Redesigning a minibinder against an ASCH domain-containing protein

The binder covers a broad surface of an ASCH domain-containing protein from Vagococcus salmoninarum. One part is formed by the strands and loops near the start of the target chain, which offer nonpolar side chains and exposed backbone. The adjoining part is bordered by helices and mixes aromatic, aliphatic and charged groups.

The target sequence is: MKLLKIGGKTMTYFSEIVAFGSSESEQTHLAQLVLQGDKIATSSLAELYPLRQLPLSKIGDIWQIQDGQQHVICYVQVTNVLEQPFGKIDSTFAIAEGDGSYANWYQIHETYYTKLLKKHGVTLTNQTPLICTWFTLIPDPSLSL

The starting design, a minibinder of 66 residues, is: QKLAKLRIDFTQLGPNATLEEKIEVVRILAKKFGVSDELLEESIAKLRKMPNAKTFYLPVYVKDFR

Predicted structure:
């Protein structure tokens, strides 16, 4: 949560909203995996952060998870952030991301990352750096006021 | 680009918050989240129809996480 000041008044707002995946059905499925405890990690392309001027995720960050219809499903807190090469991703991380196996993870992410990088004239390789982020379910942070 | 809804709790502005104060919050948050001018003006039009709203949902763009 972050602070906003308007004149002499202060309010909080939720600054980190996440919808995993591309299609509405995929976003809904992945949000349910997070709620069920089956998805406890995500990966993203390290190279897109400077190109889009986006801040990196940090340990302690709280994310609101939404589904493909923009319903709030749950909240998570980031517990770890590591940079790893695409070629170094293993089955433990693939299961943590909710994909069930390395083979399924690879097929999905090779296609997805190739498409995203192509928009910027970049080729996916085994050396392409990923930001791997782990998280855990937490209660709605607005309820602990 | 993917859309999500940012929940805005206007009760934090106190019981005497004006519609114009609520609109200013929406404009500031839209800028922070990079919301298009079209989505912003649609959102403000909705808020003007609900001047006593305690909670408002602003459409925002989100990152390409999988």
């Amino acid at each position: 949560m972050k602070l906003l000041k308007i004149g002499g008044k202060t309010m909080t707002y939720f600054s980190e909203i996440v919808a995993f995946g591309s299609s509405e059905s995929e976003q809904t499925h992945l949000a349910q995996l997070v709620l069920q405890g089956d998805k406890i990690a995500t990966s993203s392309l390290a190279e897109l952060y400077p190109l889009r001027q986006l801040p990196l995720s940090k340990i302690g960050d709280i994310w609101q998870i939404q589904d493909g219809q923009q319903h709030v499903i749950c909240y998570v807190q980031v517990t770890n952030v590591l940079e790893q090469p695409f070629g170094k991703i293993d089955s433990t991380f693939a299961i943590a991301e909710g994909d069930g196996s390395y083979a399924n993870w690879y097929q999905i992410h090779e296609t997805y990352y190739t498409k995203l990088l192509k928009k910027h004239g970049v080729t996916l390789t085994n050396q392409t750096p990923l930001i791997c982020t782990w998280f855990t379910l937490i209660p709605d942070p607005s309820l602990s006021l | 680009q993917k859309l999500a809804k940012l929940r805005i709790d206007f009760t934090q502005l106190g019981p005497n918050a004006t519609l114009e104060e609520k609109i200013e919050v929406v404009r500031i948050l839209a800028k922070k989240f990079g919301v298009s001018d079209e989505l912003l003006e649609e959102s403000i039009a909705k808020l003007r129809k609900m001047p006593n709203a305690k909670t408002f949902y602003l459409p925002v763009y989100v990152k390409d996480f999988r």

At the outset, the binder's first helix lies against target L4, I6, M11 and Y13, and its first strand runs past target I17, Q66 and Q70. Its tail, ending in D64, F65 and R66, reaches the helix-bordered region. Each trial makes one or two substitutions in the template, meaning the best design so far. All structures and outcomes here come from comparing computed models, and none is measured.

Trial 1. For K5P, the predicted change in binding is a decrease. Binder K5 sits in the first strand, where its backbone forms a hydrogen bond with target Q66 and the residue rests against target Q70. Proline only grazes target I17 and Q70, and the nearby binder K2 loses its hydrogen bonds to the backbone of target A19 and G21. Proline lacks an amide hydrogen and restricts the backbone, so it probably suits this strand poorly. The template keeps K5.

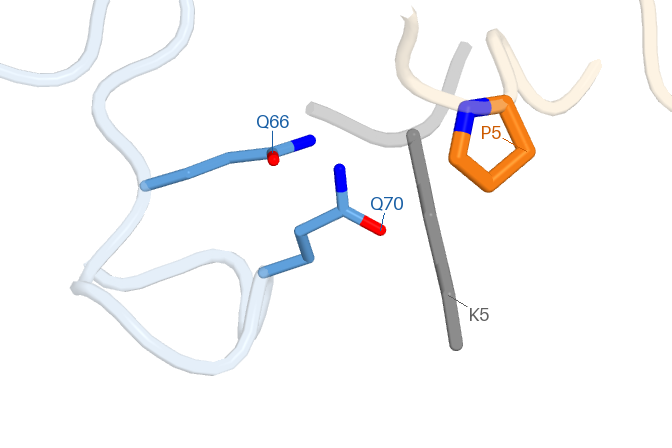
K5P near target Q66 and Q70, with the old side chain in gray, the new one in orange and the target's residues in blue. The close-ups each come from a single predicted structure, whose polar contacts are dashed; the text counts only contacts that most of the models share.

Trial 2. With L3D and Q12K, the binder is predicted to hold the target far more loosely. In the template, the backbone of strand residue L3 bonds to target Q70, while loop residue Q12 lies against target M11 and forms hydrogen bonds with target T12. The variant has no reliable placement on the target, so its contacts cannot be read. Aspartate is generally unfavorable in strands, and lysine cannot accept a hydrogen bond as glutamine can. Either could be responsible, and neither is kept.

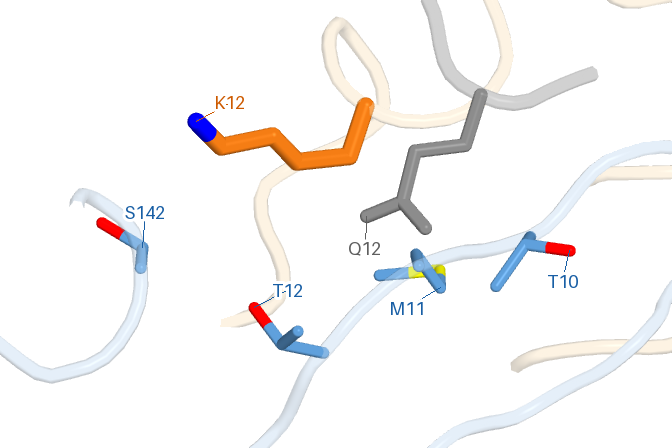
Q12K beside target T10, M11, T12 and S142.

Trial 3. Here R66Q lowers predicted binding sharply. The binder's terminal arginine forms salt bridges with target E26 and D99 and lies against target L30, I108, H109 and Y112. With glutamine, the model no longer settles on a trustworthy complex. The smaller, neutral side chain probably cannot fill this site and supplies no charge pairing to compensate. R66 stays in the template.

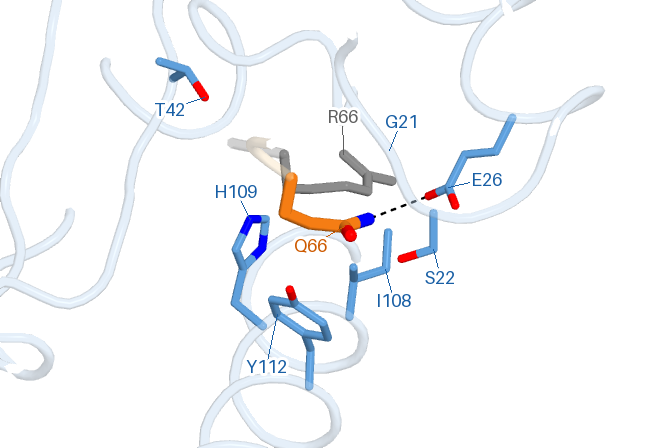
R66Q among target E26, T42, I108, H109 and Y112.

Trial 4. The computed effect of K32S is a drop in binding. Binder K32, in the first helix, rests on target Y13, whereas serine makes only glancing contact with target Y13 and S15. Binder K2 and L3 also lose their hydrogen bonds to the target, though a little new packing appears on target I6 and F14. Lysine's long hydrocarbon stem can cover an aromatic ring, and serine is probably too short to do so. The substitution is dropped.

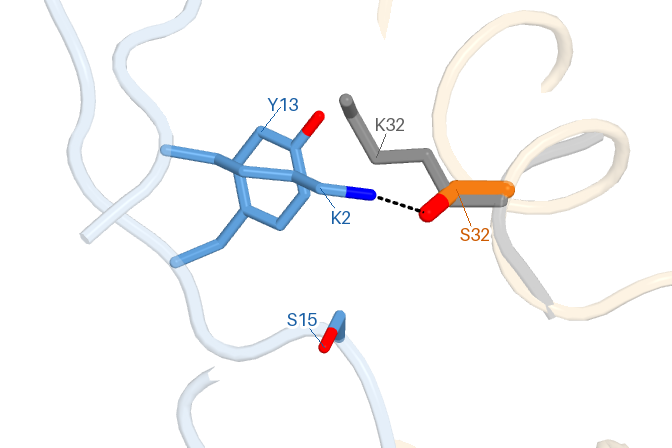
K32S near target K2, Y13 and S15, with the old binder laid onto the new pose.

Trial 5. Given I8A and K32T, the binder is expected to bind much less tightly. Binder I8, in the first strand, only brushes target M11, and K32 covers target Y13. No dependable complex emerges for the variant. Threonine, like serine, may be too short for the tyrosine, while alanine at position 8 could weaken the binder's own fold. The pair does not separate these possibilities, and the template is unchanged.

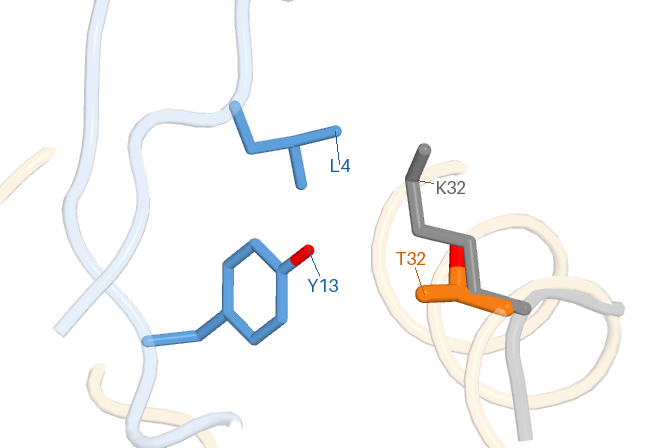
K32T near target L4 and Y13, with the variant laid onto the earlier design's pose.

Trial 6. Here K5H with E21Q greatly reduces modelled binding. In the template, K5 adjoins target Q66 and Q70, and binder E21, in the first helix, forms a salt bridge with target K9. The variant's position on the target is too uncertain to interpret. Glutamine keeps the shape of glutamate but removes the charge that pairs with the lysine. That is a plausible cost, although the histidine may also contribute. Both substitutions are set aside.

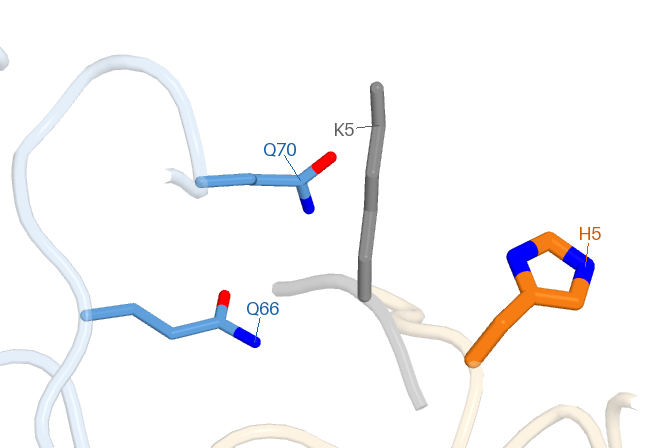
K5H next to target Q66 and Q70.

Trial 7. For L3M, the prediction is essentially no change in binding. Leucine and methionine make the same hydrogen bond to target Q70, because it comes from the binder's backbone. Elsewhere, binder K2 gains contact with target Q27 and binder E21 with target K9, to no clear benefit. Exchanging one nonpolar side chain for another seems to matter little where the backbone makes the contact. The template retains L3.

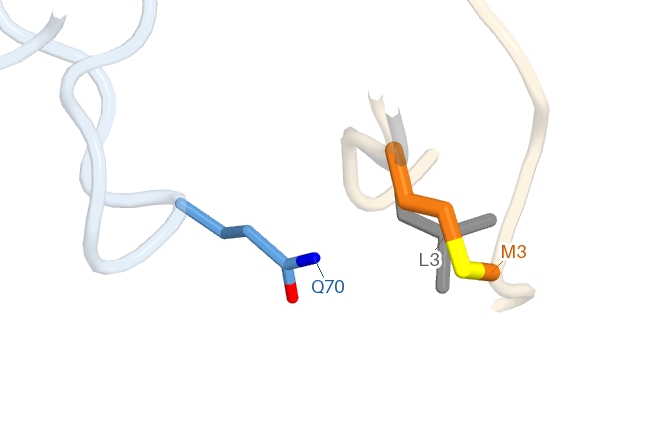
L3M beside target Q70.

Trial 8. With V25A and F65H, the binder is predicted to grip the target more tightly. In the first helix, V25 touches target L4, I6 and M11, while alanine reaches only I6. In the tail, histidine keeps phenylalanine's packing against target V18, F20, S44 and W63 and its backbone bond with target G21. It also adds contact with target T42 and a hydrogen bond to target E16. A compact ring with polar atoms plausibly suits this partly polar pocket, but neither substitution is tested alone. Both enter the template.

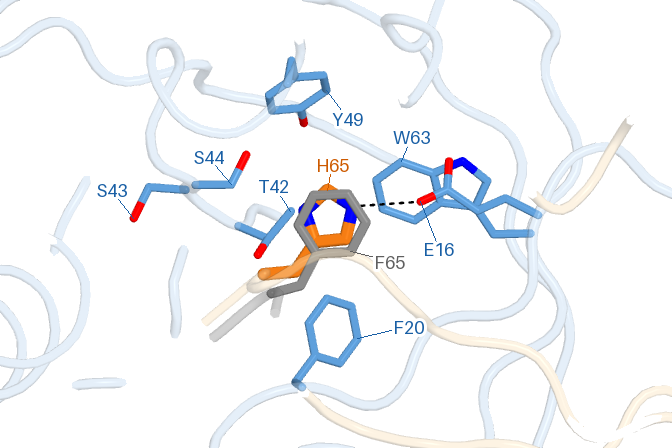
F65H among target E16, F20, T42, S44 and W63.

Trial 9. Here K2L with H65W lowers predicted binding. Binder K2, in the opening loop, forms hydrogen bonds with the backbone of target A19 and G21; leucine gives these up and lies against target S22, S23 and Q27. Tryptophan at position 65 still meets target V18, F20, S44 and W63, but loses the bond to E16 and the contact with T42. Both substitutions trade polar interactions for nonpolar bulk, which may explain the decline, though their shares are unknown. K2 and H65 remain.

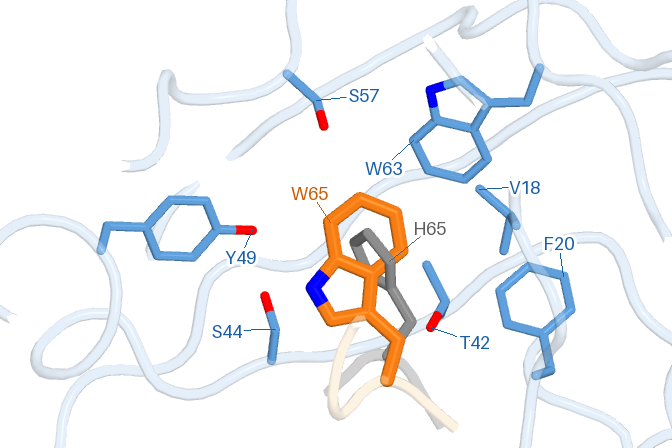
H65W among target V18, F20, T42, S44 and W63.

Trial 10. The computed result of R66Y is an increase in binding. Tyrosine gives up arginine's salt bridges with target E26 and D99, yet forms a hydrogen bond with E26 and keeps the backbone bonds to target K39, T42 and S43. It retains packing against target L30, H109 and Y112 and, relative to this template, extends it to G21, E26 and I108. It also removes a positive charge from the vicinity of target K39. A broad ring with a polar tip apparently can make up for the lost charge pairing. Y66 is carried forward.

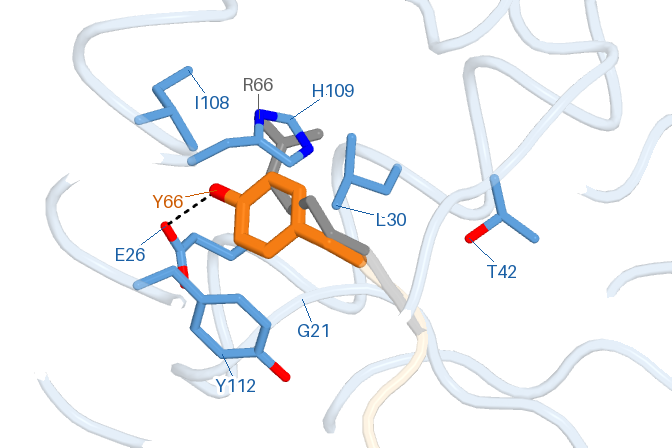
R66Y among target G21, E26, L30, I108, H109 and Y112.

Trial 11. Carrying A4R and Y61P, the binder is expected to bind more tightly. Binder A4, in the first strand, touches only target I17. Arginine keeps that contact, stretches along target Q66 and Q70, and forms hydrogen bonds with target Q27, Q66 and the backbone of D67. In the second strand, Y61 has no consistent contact with the target, whereas proline meets target L54. Binder K2 and K5 lose their hydrogen bonds to the target. Arginine's reach and hydrogen-bond donors seem well matched to this glutamine-rich patch, but proline may share the credit. Both join the template.

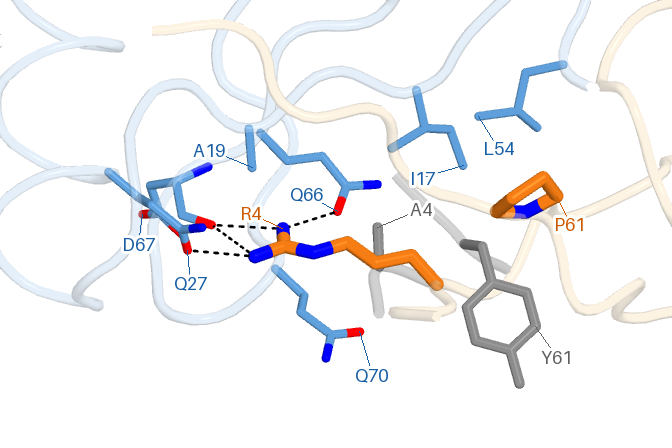
A4R and Y61P with target I17, Q27, L54, Q66, D67 and Q70.

Trial 12. Here K5P, made in the updated template, reduces predicted binding. K5 now only skims target I17, and proline skims target I17 and Q70, so the contacts do not explain the result. The bond from K5 to target Q66 is already absent, which suggests that its loss was not the whole story in trial 1. Strain in the binder's strand would fit both trials. K5 is retained.

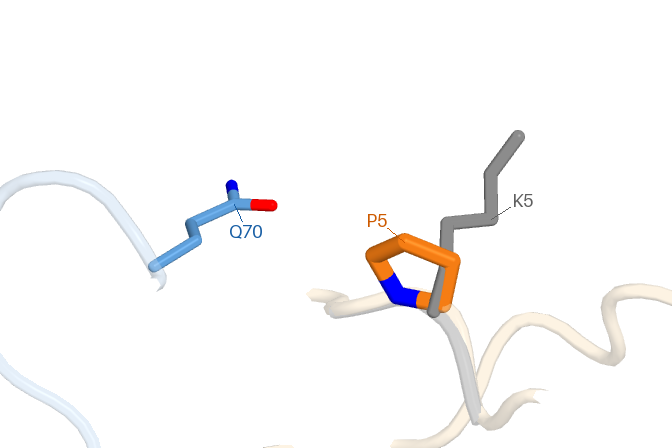
K5P near target Q70.

Trial 13. For F33H, the modelled change is a gain in binding. Binder F33, in the first helix, lies against target F14, S15 and E16. Histidine preserves that packing and adds hydrogen bonds to the backbone of F14 and S15, while binder D64 regains a backbone bond to target Y112. The likely lesson is that exposed target backbone needs polar partners, which histidine's ring nitrogens supply and phenylalanine cannot. H33 becomes part of the template.

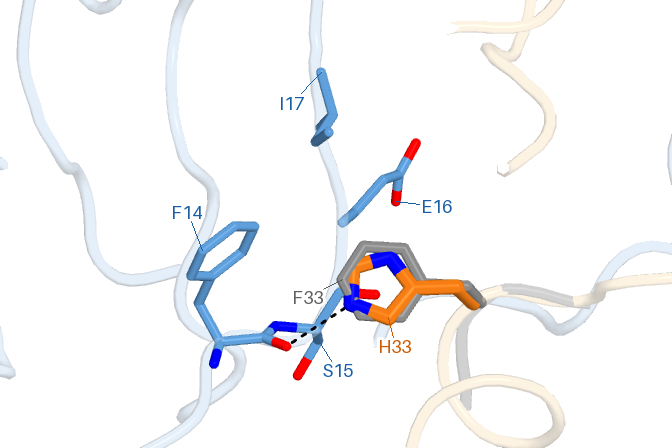
F33H beside target F14, S15, E16 and I17.

Trial 14. With K63V and Y66K, the binder is predicted to attach far more weakly. Binder K63, in the tail, forms a salt bridge with target E16 and a hydrogen bond to the backbone of target P55. Valine loses both and touches only target Y49 and L54. Lysine at position 66 forms a salt bridge with target E26 and keeps the backbone bonds, but its packing shrinks to target H109 and Y112, leaving G21, L30 and I108 behind. Lost polar bonds and a less well filled site could each be costly. Neither substitution is adopted.

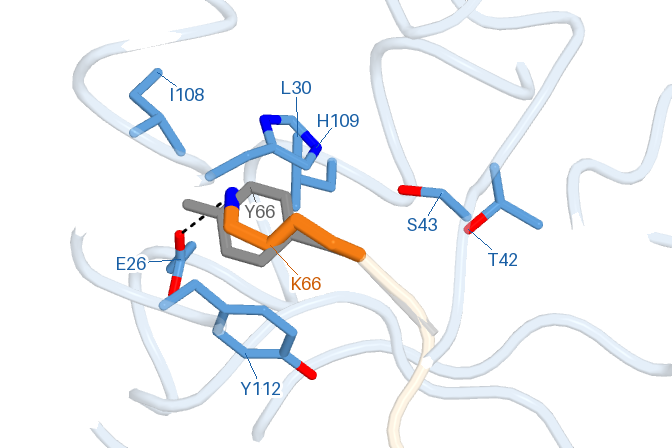
Y66K among target E26, L30, T42, I108, H109 and Y112.

Trial 15. Here Y66R keeps predicted binding about steady. Arginine forms salt bridges with target E26, E97 and D99 and, like tyrosine, lies against target L30, I108, H109 and Y112, although it again brings positive charge near target K39. Tyrosine's advantage in trial 10 therefore appears to depend on the rest of the design. Across the variants at this position, the site seems to prefer a large side chain with a flat group that can bond to E26. The template keeps Y66.

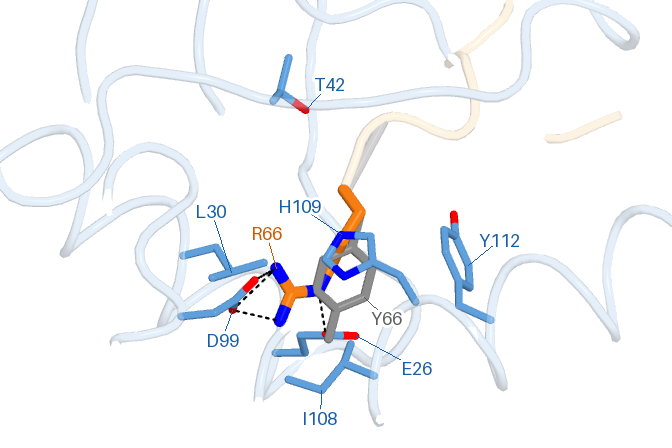
Y66R among target E26, L30, D99, I108, H109 and Y112.

Trial 16. The predicted effect of D9E is a large decrease in binding. Both aspartate and glutamate at this position in the first strand barely reach target M11. The only other change seen is loss of the backbone bond from binder D64 to target Y112, and the contacts do not account for so large an effect. Aspartate may help shape the binder itself, but that is conjecture. D9 stays.

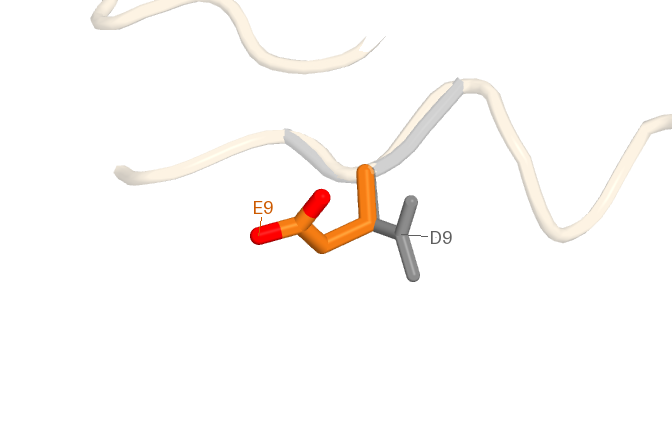
D9E, with no target residue close enough to be drawn.

Trial 17. With E21Q and D64M, the binder is expected to hold the target much more loosely. Glutamine at position 21 still touches target I6 but loses both the packing and the salt bridge with target K9. Binder D64 pairs with target R52, bonds through its backbone to Y112 and rests on L116; methionine loses all of this and only grazes target A19, G21 and Q27. Neighboring binder K63 shifts from target L54 and P55 toward I17 and S57. Removing acidic partners from the target's basic residues is a likely cause, though neither substitution is isolated. The template is unchanged.

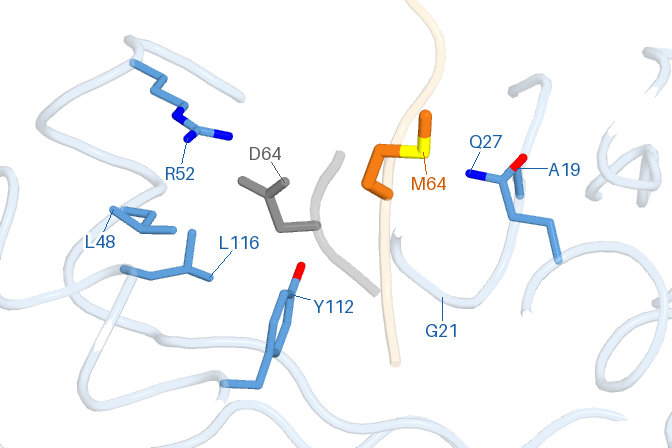
D64M with target A19, G21, Q27, R52, Y112 and L116.

The best design overall is the template from trial 13, which carries A4R, V25A, F33H, Y61P, F65H and R66Y. Its predicted binding is far better than that of the starting design, and its interface is modelled with confidence.

The final sequence is: QKLRKLRIDFTQLGPNATLEEKIEAVRILAKKHGVSDELLEESIAKLRKMPNAKTFYLPVPVKDHY

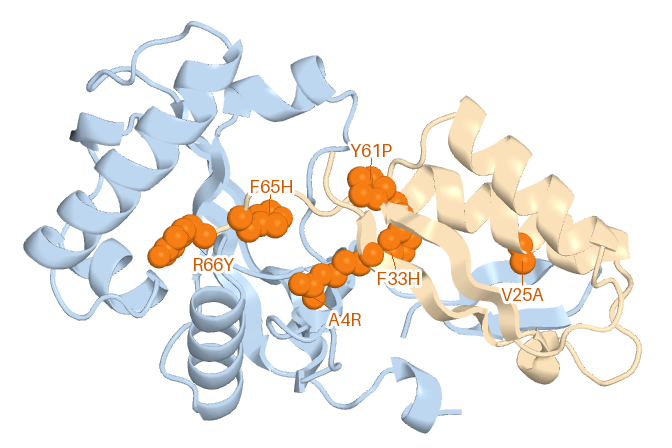
The whole final complex, with the target in pale blue, the binder in pale orange and the side chains that differ from the start as orange spheres.

The predictions favor a binder whose tail is firmly seated in this target. Position 66 calls for a large, flat side chain, tyrosine or arginine, that covers target L30, I108, H109 and Y112 while bonding to E26. Histidine at 65 is favored beside target F20, W63 and E16, as are aspartate at 64 facing target R52 and lysine at 63 facing target E16, though the evidence for these comes from paired substitutions.

Along the first helix, the models favor histidine at 33 against the backbone of target F14 and S15, and a long side chain at 32 over target Y13. Paired trials also support glutamate at 21 opposite target K9, and arginine at 4 reaching target Q27, Q66 and D67. The predictions argue against proline at 5, glutamate at 9, short side chains at 32 and glutamine at 66, and they suggest caution wherever a nonpolar group would replace a polar partner of the target.